Designing an antibody Fv against a bacterial antibiotic biosynthesis monooxygenase

The surface that this antibody Fv covers on its target, a bacterial antibiotic biosynthesis monooxygenase, consists mainly of a helix and a neighbouring strand. The helix presents aromatic rings beside positively charged lysines, while the strand offers hydrophobic side chains and backbone groups free to form hydrogen bonds. All structures and binding effects here are computed, not measured.

Target sequence: MTHVLAVSTVTDDGAFWQALKKAYAQLPKGAKWKLAVASKDGGKAVNVLTHDSVHSVREFFEAHAGAHATTEYFEADAANAVGLPR

Starting design: VH: QVQLVESGGGVVRPGRSLRLSCAASGFTFSSYSMNWVRQAPGKGLEWVAYINNDGSKKYYRDSVKGRFTISRDDSKNTLYLQMNSLRTEDTAVYYCARNEIIKDVIGFFDLGLDVWGLGTTVTVSS VL: DIVMTQSPLSLSVTPGEPASISCRSSQSSPNGDPDVVVDWYLQKPGHSPQLLIYLITKRASGVPDRFSGSGSGTEYTLKISRVEAEDVGVYYCMQDGIYPYTFGQGTKLEIK

In silico complex, binder last:
């Protein structure tokens, strides 16, 4: 399982989080959503998901939220993370 | 045990005011978004108002905007609904209800209304 | 506002038989996305509502697995695989993806 850090510059805050709520309802089998947090002004968001690969998370996240944000994806250093849910 | 108990309902004439209270216990009240939902006699459910966990966001159905104010006092574990300029169509049982939160995600998705009170009755009549 | 329309409004079911209740949304999100987020509630006679299904498909804690939710776009369904006497009451769908939250008008389920 790969931990993926999704860093979003959000263009429509309301639509972005509505889309992510729907995405959570349709989370792929075996995937987990570890973290979801927004900046106070709504312009940035960080989400951490686990799945098979960075590619599988990107594909899923873009399908749901790609119209409402520009997102960069990184493999997270989960072994050295502090505060992520197990 | 997780519990919500409403109070403050009564019989009033149109144009008057009432304040409803909802006492929460058995959970960390400040972590949860809260709602008021009403049900007119013999009718279905109607969402009235929402307040998020820190009180920074409030939403209302259009028919009560400007007349009703939702608020919370986390030090008292209490949700409020101030109802001004009451109309006969506001006659209903008023429920407070809690949004469930996602337990295994650090974040802020409000889920369904998992805990409801028993309701308090408001009757607005001439 | 999104209008949620339930069908049927009344349902009479023989114990042990399946039941199905549908809920249709009037509008998708402003960007043309047809999906909403739907929950299902049961109000038993003389009681407060109770959550059955959230996030379209997820059963609430303590809800038997004979209850299931599904749907996408403008159509959402609650199914009861085998109706029991304790299932009597009024069923409501609610969308909570867009403010204001809106309920369907209710479906009364009775036992034949």
């Amino acid at each position: 399982m790969t931990h993926v850090l999704a860093v979003s510059t959000v263009t429509d805050d309301g639509a972005f989080w509505q889309a992510l709520k729907k995405a959570y309802a349709q989370l792929p089998k075996g995937a987990k959503w570890k973290l979801a947090v927004a900046s106070k002004d709504g312009g940035k968001a960080v989400n951490v998901l686990t799945h098979d690969s960075v590619h599988s998370v990107r594909e899923f996240f873009e399908a749901h939220a790609g119209a409402h944000a520009t997102t960069e994806y990184f493999e997270a250093d989960a072994a050295n993370a502090v505060g992520l849910p197990r | 045990q997780v519990q919500l108990v409403e109070s403050g309902g009564g019989v009033v004439r149109p144009g008057r005011s009432l304040r409803l209270s909802c006492a929460a216990s058995g959970f960390t009240f400040s972590s949860y978004s809260m709602n008021w939902v009403r049900q007119a006699p013999g009718k279905g459910l109607e969402w009235v108002a929402y307040i998020n966990n820190d009180g920074s966001k409030k939403y209302y159905r259009d028919s009560v905007k400007g007349r009703f104010t939702i608020s919370r006092d986390d030090s008292k574990n209490t949700l409020y609904l101030q109802m001004n300029s009451l109309r006969t169509e506001d006659t209903a049982v008023y429920y407070c209800a809690r949004n469930e939160i996602i337990k295994d995600v650090i974040g802020f998705f409000d889920l369904g209304l998992d805990v409801w009170g028993l309701g308090t009755t408001v009757t607005v009549s001439s | 506002d999104i209008v949620m329309t339930q069908s049927p409004l009344s349902l009479s079911v023989t114990p042990g038989e399946p039941a199905s209740i549908s809920c249709r949304s009037s509008q998708s999100s402003p960007n043309g996305d047809p999906d909403v987020v739907v929950d299902w509630y049961l109000q038993k006679p003389g009681h407060s509502p109770q959550l059955l299904i959230y996030l379209i498909t997820k059963r609430a804690s303590g809800v038997p697995d004979r209850f299931s939710g599904s749907g996408s776009g403008t159509e959402y369904t609650l199914k009861i695989s085998r109706v029991e006497a304790e299932d009597v009451g009024v069923y409501y769908c609610m969308q909570d993806g867009i403010y204001p939250y809106t309920f369907g008008q209710g479906t009364k389920l009775e036992i034949k």

Binder residues carry the prefix VH or VL and are numbered sequentially along each chain; residues without a prefix belong to the target. At the start, CDR-H3 lies across the strand and the helix aromatics, and the VL loops gather around Lys21 and Lys22. Each mutant is made from and compared with the baseline, the best design so far, and its changes are kept only if it becomes the new baseline.

1. VL L55I/D96Y alters a leucine resting on Lys21, Tyr24 and Ala25, and an aspartate that holds Lys21 through a salt bridge and a backbone hydrogen bond. Predicted binding is weaker. The isoleucine reaches only Ala25, and the tyrosine lies against Lys21 without either polar interaction. Lost packing and lost charge pairing may both contribute.

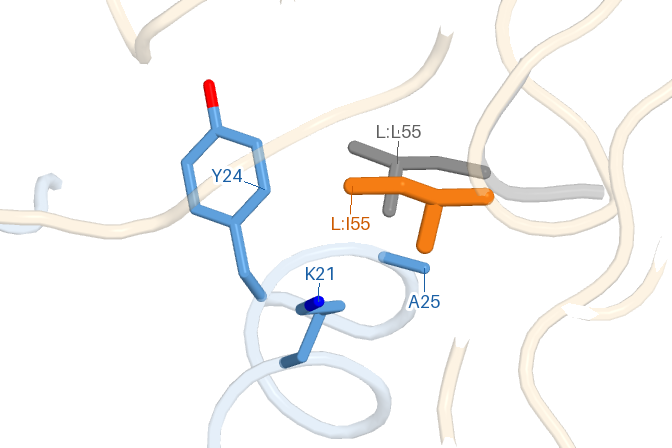
VL L55I near Lys21, Tyr24 and Ala25, with the old side chain gray, the new one orange and target residues blue. Only one of the repeated predictions is pictured each time, with dashes for its possible hydrogen bonds; some don't hold up in repeat predictions, and the text doesn't count them.

2. VL D35G removes a CDR-L1 side chain that leans on Lys22. Predicted binding is about the same, and the baseline stays. The glycine makes a backbone hydrogen bond to Lys22, which may offset the missing side chain.

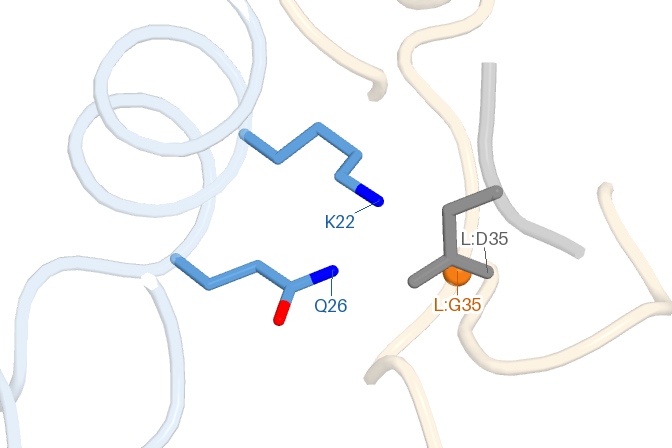
VL D35G with target Lys22 and Gln26.

3. VH F108L replaces a CDR-H3 ring that touches the target's Trp17, Val37 and Ala38. Affinity is expected to change little. Leucine retains the Trp17 and Ala38 contacts, suggesting that a smaller hydrophobic group suffices here.

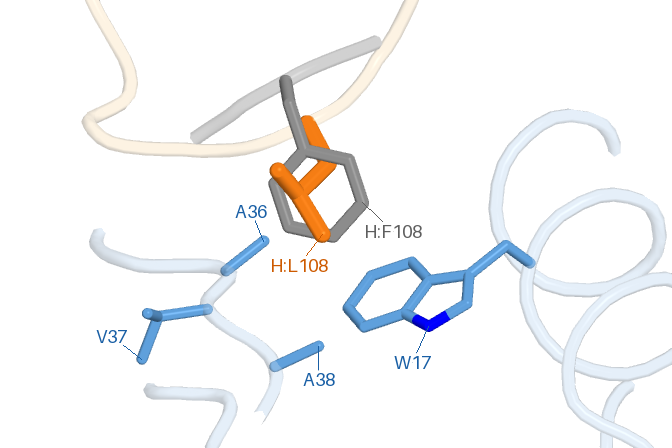
VH F108L with target Trp17, Ala36, Val37 and Ala38.

4. VH V105M lengthens a CDR-H3 side chain lying against Tyr24, Trp33 and Leu35. The change is predicted to improve binding, and this mutant becomes the baseline. Methionine keeps Trp33 and reaches Ala36 in place of Tyr24 and Leu35. Its flexible, unbranched chain may follow the strand surface better than valine can.

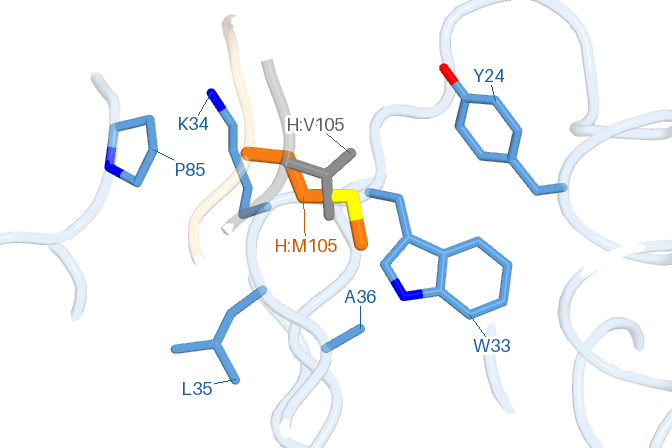
VH V105M among target Tyr24, Trp33, Leu35 and Ala36.

5. VL V37A trims a CDR-L1 valine seated on Lys21 and Lys22. Predicted binding is much weaker. The Fv cannot be placed reliably on the target, so there are no new contacts to interpret. Lysines have long hydrocarbon stems, and covering them with valine plausibly helps anchor VL.

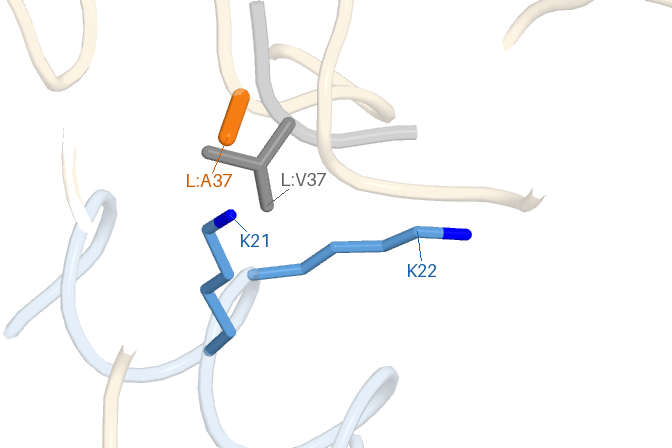
VL V37A with target Lys21 and Lys22.

6. VL N31K puts a positive charge at a CDR-L1 position that only grazes Ala15. Predicted binding is essentially unchanged. The lysine finds no lasting partner on the target, as might be expected at the rim of an interface.

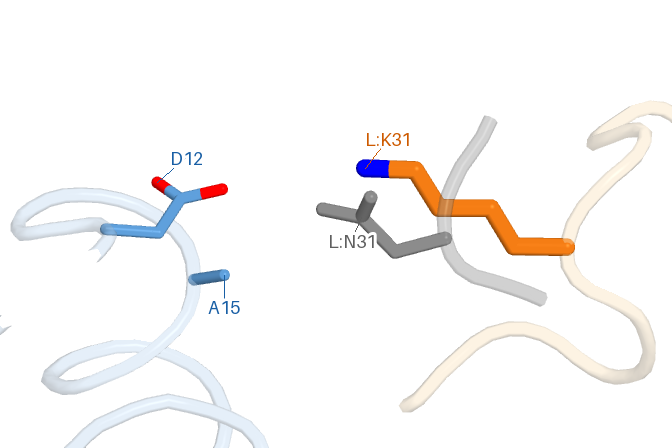
VL N31K with target Asp12 and Ala15.

7. VL D96L exchanges the CDR-L3 aspartate paired with Lys21 for an uncharged residue of similar shape. This is expected to reduce affinity. Leucine hardly reaches Lys21, the salt bridge and hydrogen bond disappear, and VH Met105 leaves Ala36. The likely cost is that the lysine's charge loses its partner.

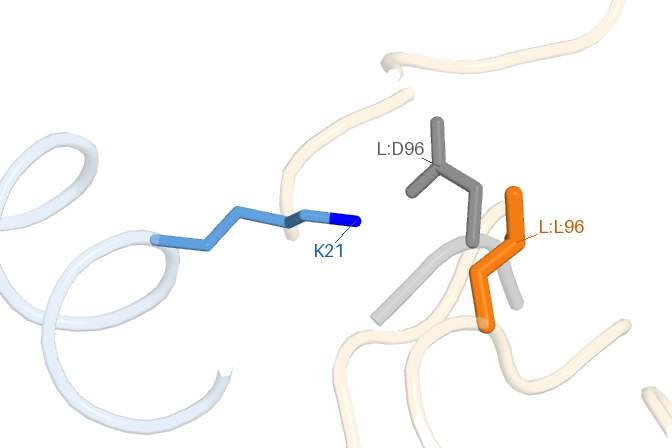
VL D96L with target Lys21.

8. VH I106W enlarges a CDR-H3 residue that touches Pro85 and forms backbone-to-backbone hydrogen bonds with Lys34 and Ala36. The change is predicted to impair binding. The Fv shifts, and the tryptophan holds no stable target contact. Backbone pairing needs a close approach, which the bulky indole probably prevents.

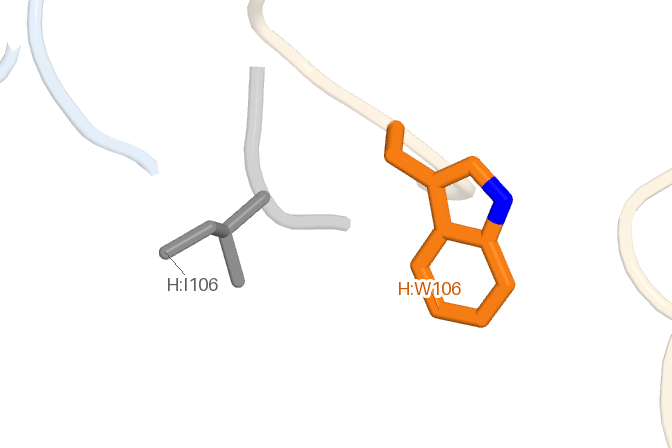
VH I106W, with the old binder laid onto the new pose and no target residue close enough to draw.

9. VH G107D adds a charged side chain where glycine just brushes Ala36. Predicted binding is weaker. The aspartate has no steady partner, VH Met105 and VH Ile106 lose their hold on Ala36, and a salt bridge from VH Asp54 to Lys40 is lost. The loop may need glycine's small size or backbone freedom to sit against the strand.

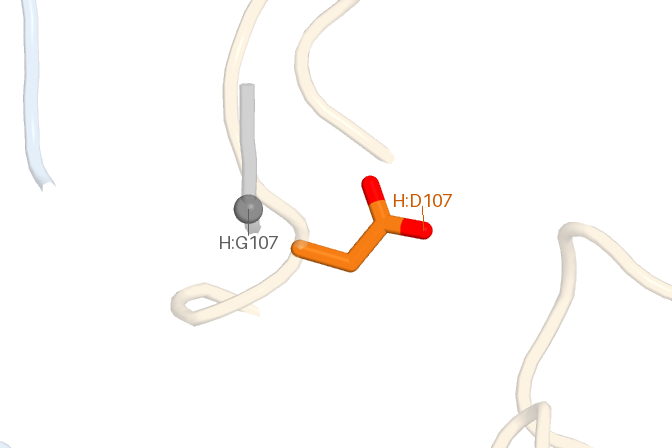
VH G107D, with the old binder overlaid on the new pose and no target residue within drawing range.

10. VH M105L/G107A changes both the methionine on Trp33 and Ala36 and the glycine skimming Ala36. The pair is expected to reduce affinity. Leucine touches Trp33, Leu35 and Ala36, while alanine makes no lasting contact, so the contacts offer little explanation. A need for glycine would agree with mutant 9, but neither change is isolated.

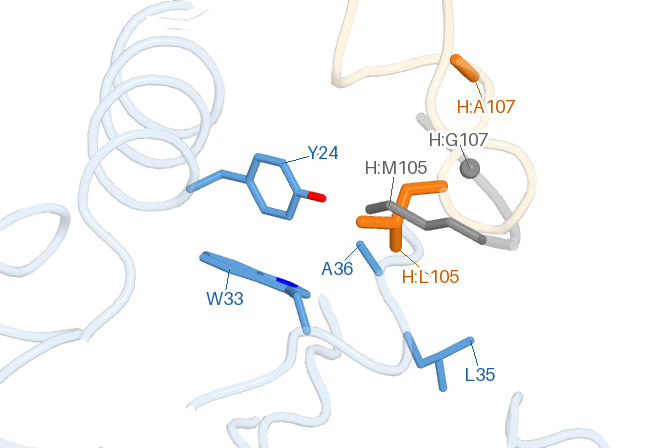
VH M105L/G107A near target Tyr24, Trp33, Leu35 and Ala36, with the old binder laid onto the new pose.

11. VL D35G/L55F removes an aspartate now only glancing off Lys22 and substitutes a ring for the leucine on Tyr24 and Ala25. Predicted binding is far weaker. The glycine backbone bonds to Lys22 and the phenylalanine meets Lys21, Tyr24 and Ala25, but the Fv moves, losing the Lys40 salt bridge and the hydrogen bond to Ala36. Since VL D35G alone is neutral in the starting design, crowding by the ring is the likelier cause.

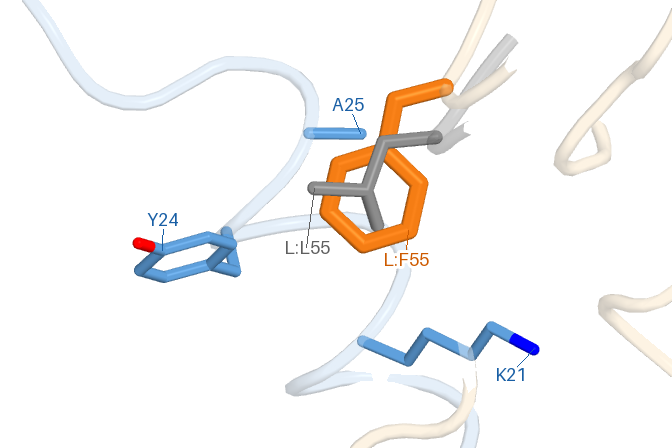
VL L55F with target Lys21, Tyr24 and Ala25.

12. VL D96Y, now on its own, replaces the salt-bridge partner of Lys21. It is predicted to impair binding. Tyrosine keeps the backbone hydrogen bond and lies along the lysine, but cannot pair with its charge. Together with mutant 7, this points to the carboxylate as the important feature.

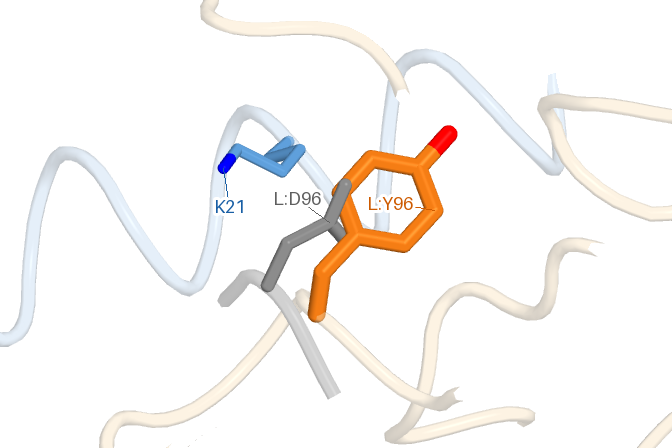
VL D96Y with target Lys21.

13. VL V36N puts a polar amide in place of a valine in marginal contact with Lys22. The change is expected to reduce affinity. Asparagine does not engage the target steadily, and VH loses its Lys40 salt bridge and Ala36 hydrogen bond. The effect seems indirect, perhaps arising from an altered CDR-L1 shape.

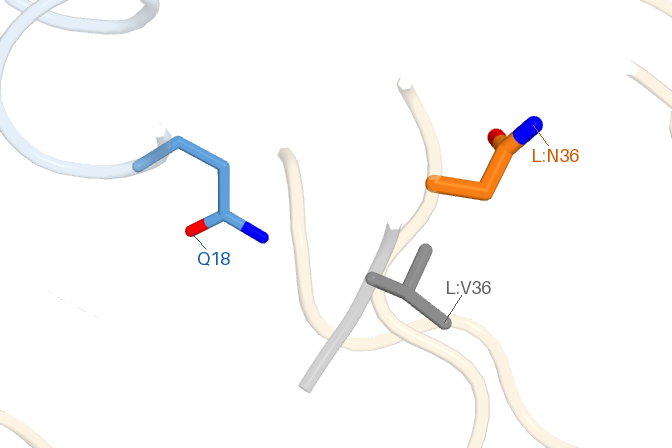
VL V36N with target Gln18.

14. VH D104Q/VL V37D changes an aspartate at the fringe of Trp33, Lys34 and Pro85, along with the valine covering Lys21 and Lys22. The pair is predicted to impair binding severely. The glutamine rests on Pro85, and the new aspartate gains a hydrogen bond to Gln18 and a salt bridge to Lys21. However, the Fv shifts, VH Phe109 leaves Tyr24, and the Lys40 salt bridge and Ala36 hydrogen bond break. New polar contacts apparently cannot repay these losses, though either change could be responsible.

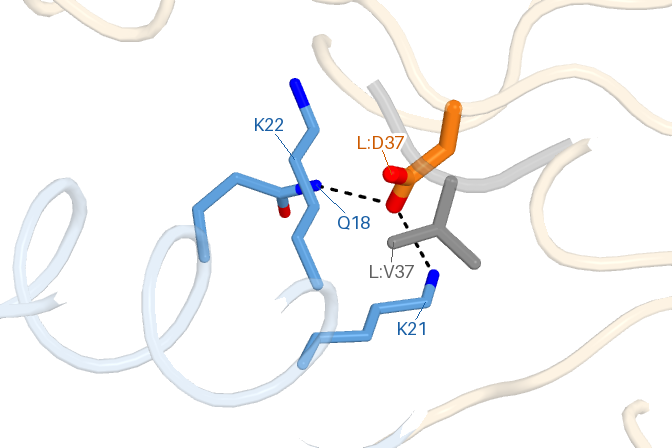
VL V37D with target Gln18, Lys21 and Lys22.

15. VL V37L makes the side chain on Lys21 and Lys22 one carbon larger. Predicted binding is weaker. Leucine touches the same lysines, so the contacts do not explain the result; valine's compact shape may simply fit better.

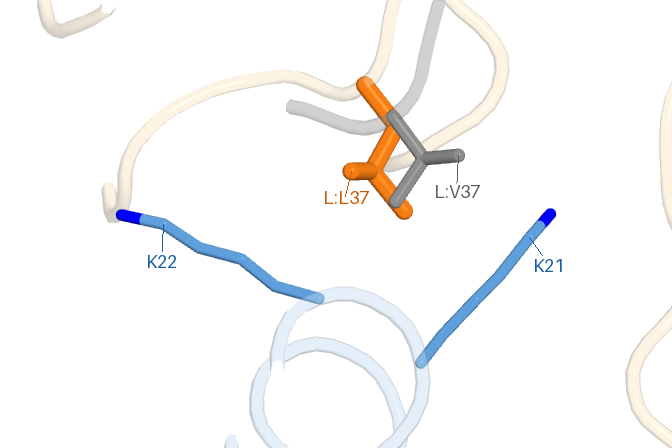
VL V37L with target Lys21 and Lys22.

16. VL Y99H places a smaller ring at a CDR-L3 position without a stable target contact. The change is expected to enhance affinity and joins the baseline. Histidine only brushes Gln18, but VL Asp35 now lies against that residue, and Lys22 gains hydrogen bonds from the VL Val36 backbone and the framework residue VL Tyr76. The smaller ring may let neighbouring parts of VL settle onto the helix.

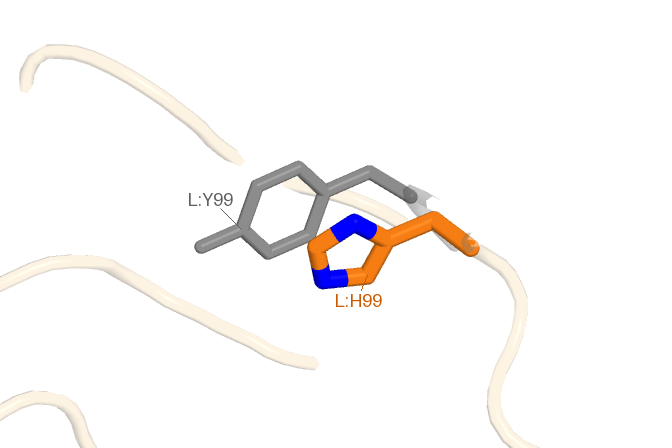
VL Y99H, with no target residue near enough to draw.

17. VH I102P/VL D35P substitutes prolines for an isoleucine on Tyr24 and an aspartate on Gln18 and Ala19. Predicted binding is stronger, and both changes enter the baseline. The prolines keep Tyr24 and Gln18 respectively, while VH Met105 and VH Leu111 gain contact with Tyr24, and VH Phe109 with Ala36. Proline restricts the backbone and may hold the loops in a favorable shape, although the share of each change is unknown.

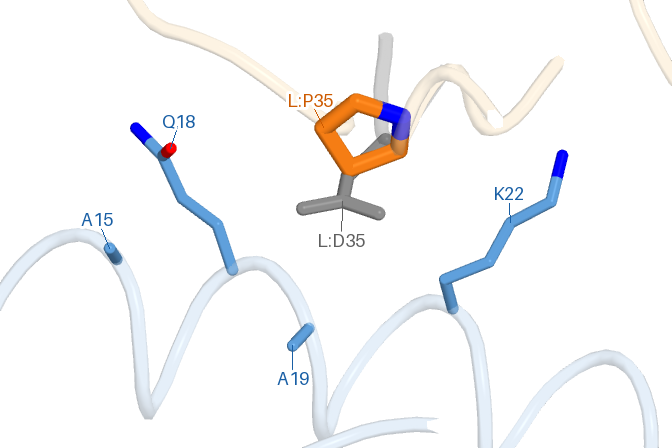
VL D35P with target Ala15, Gln18, Ala19 and Lys22.

18. VL P35A/V37I alters the proline on Gln18 and the valine on Lys21 and Lys22. The pair is expected to reduce affinity. Alanine makes a backbone hydrogen bond to Lys22 and isoleucine still covers both lysines, but VL Val36 and VL Tyr76 lose their bonds to Lys22. A looser loop, extra bulk or both may be the cause.

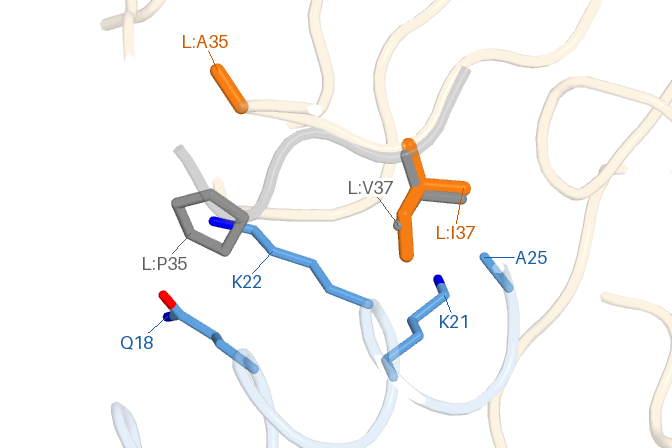
VL P35A/V37I with target Gln18, Lys21, Lys22 and Ala25.

The best design overall is mutant 17, which carries VH I102P/V105M and VL D35P/Y99H. Its predicted binding is much stronger than that of the start, and its interface is modelled with confidence.

Final design: VH: QVQLVESGGGVVRPGRSLRLSCAASGFTFSSYSMNWVRQAPGKGLEWVAYINNDGSKKYYRDSVKGRFTISRDDSKNTLYLQMNSLRTEDTAVYYCARNEIPKDMIGFFDLGLDVWGLGTTVTVSS VL: DIVMTQSPLSLSVTPGEPASISCRSSQSSPNGDPPVVVDWYLQKPGHSPQLLIYLITKRASGVPDRFSGSGSGTEYTLKISRVEAEDVGVYYCMQDGIHPYTFGQGTKLEIK

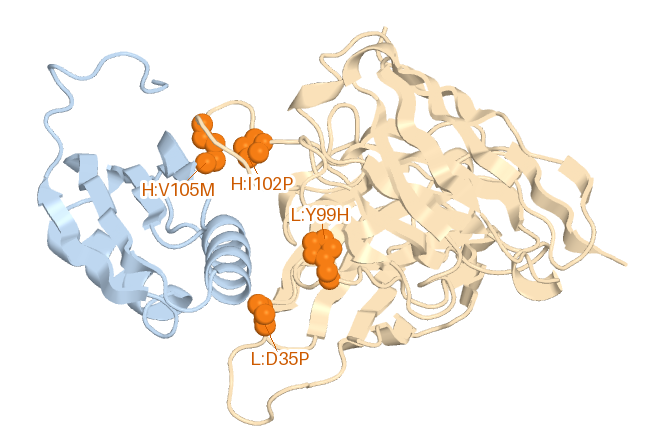
The final complex, with the target pale blue, the binder pale orange and side chains that differ from the start as orange spheres.

Against this target, the predictions favor a hydrophobic CDR-H3 fitted closely to the strand and the helix aromatics. Flexible VH Met105 spans Tyr24 and Trp33 through Ala36, aromatic VH Phe109 bridges helix and strand, and VH Ile106 pairs its backbone with Lys34 and Ala36, with glycine preferred next to it at VH 107. The target's lysines call for both polar partners and nonpolar cover: acidic VL Asp96 for Lys21 and VH Asp54 for Lys40, hydrogen bonds to Lys22, and compact VL Val37 across Lys21 and Lys22. Leucine at VL 55, histidine at VL 99 and the prolines at VH 102 and VL 35, taken together, complete the favored set.

The predictions tolerate lysine at VL 31 and leucine at VH 108. They argue against removing the charge at VL 96, resizing VL Val37, making VL 36 polar, or adding bulk at VH 106, VH 107 and probably VL 55. A new local contact appears to be worth little if it costs CDR-H3 its backbone pairing with the strand.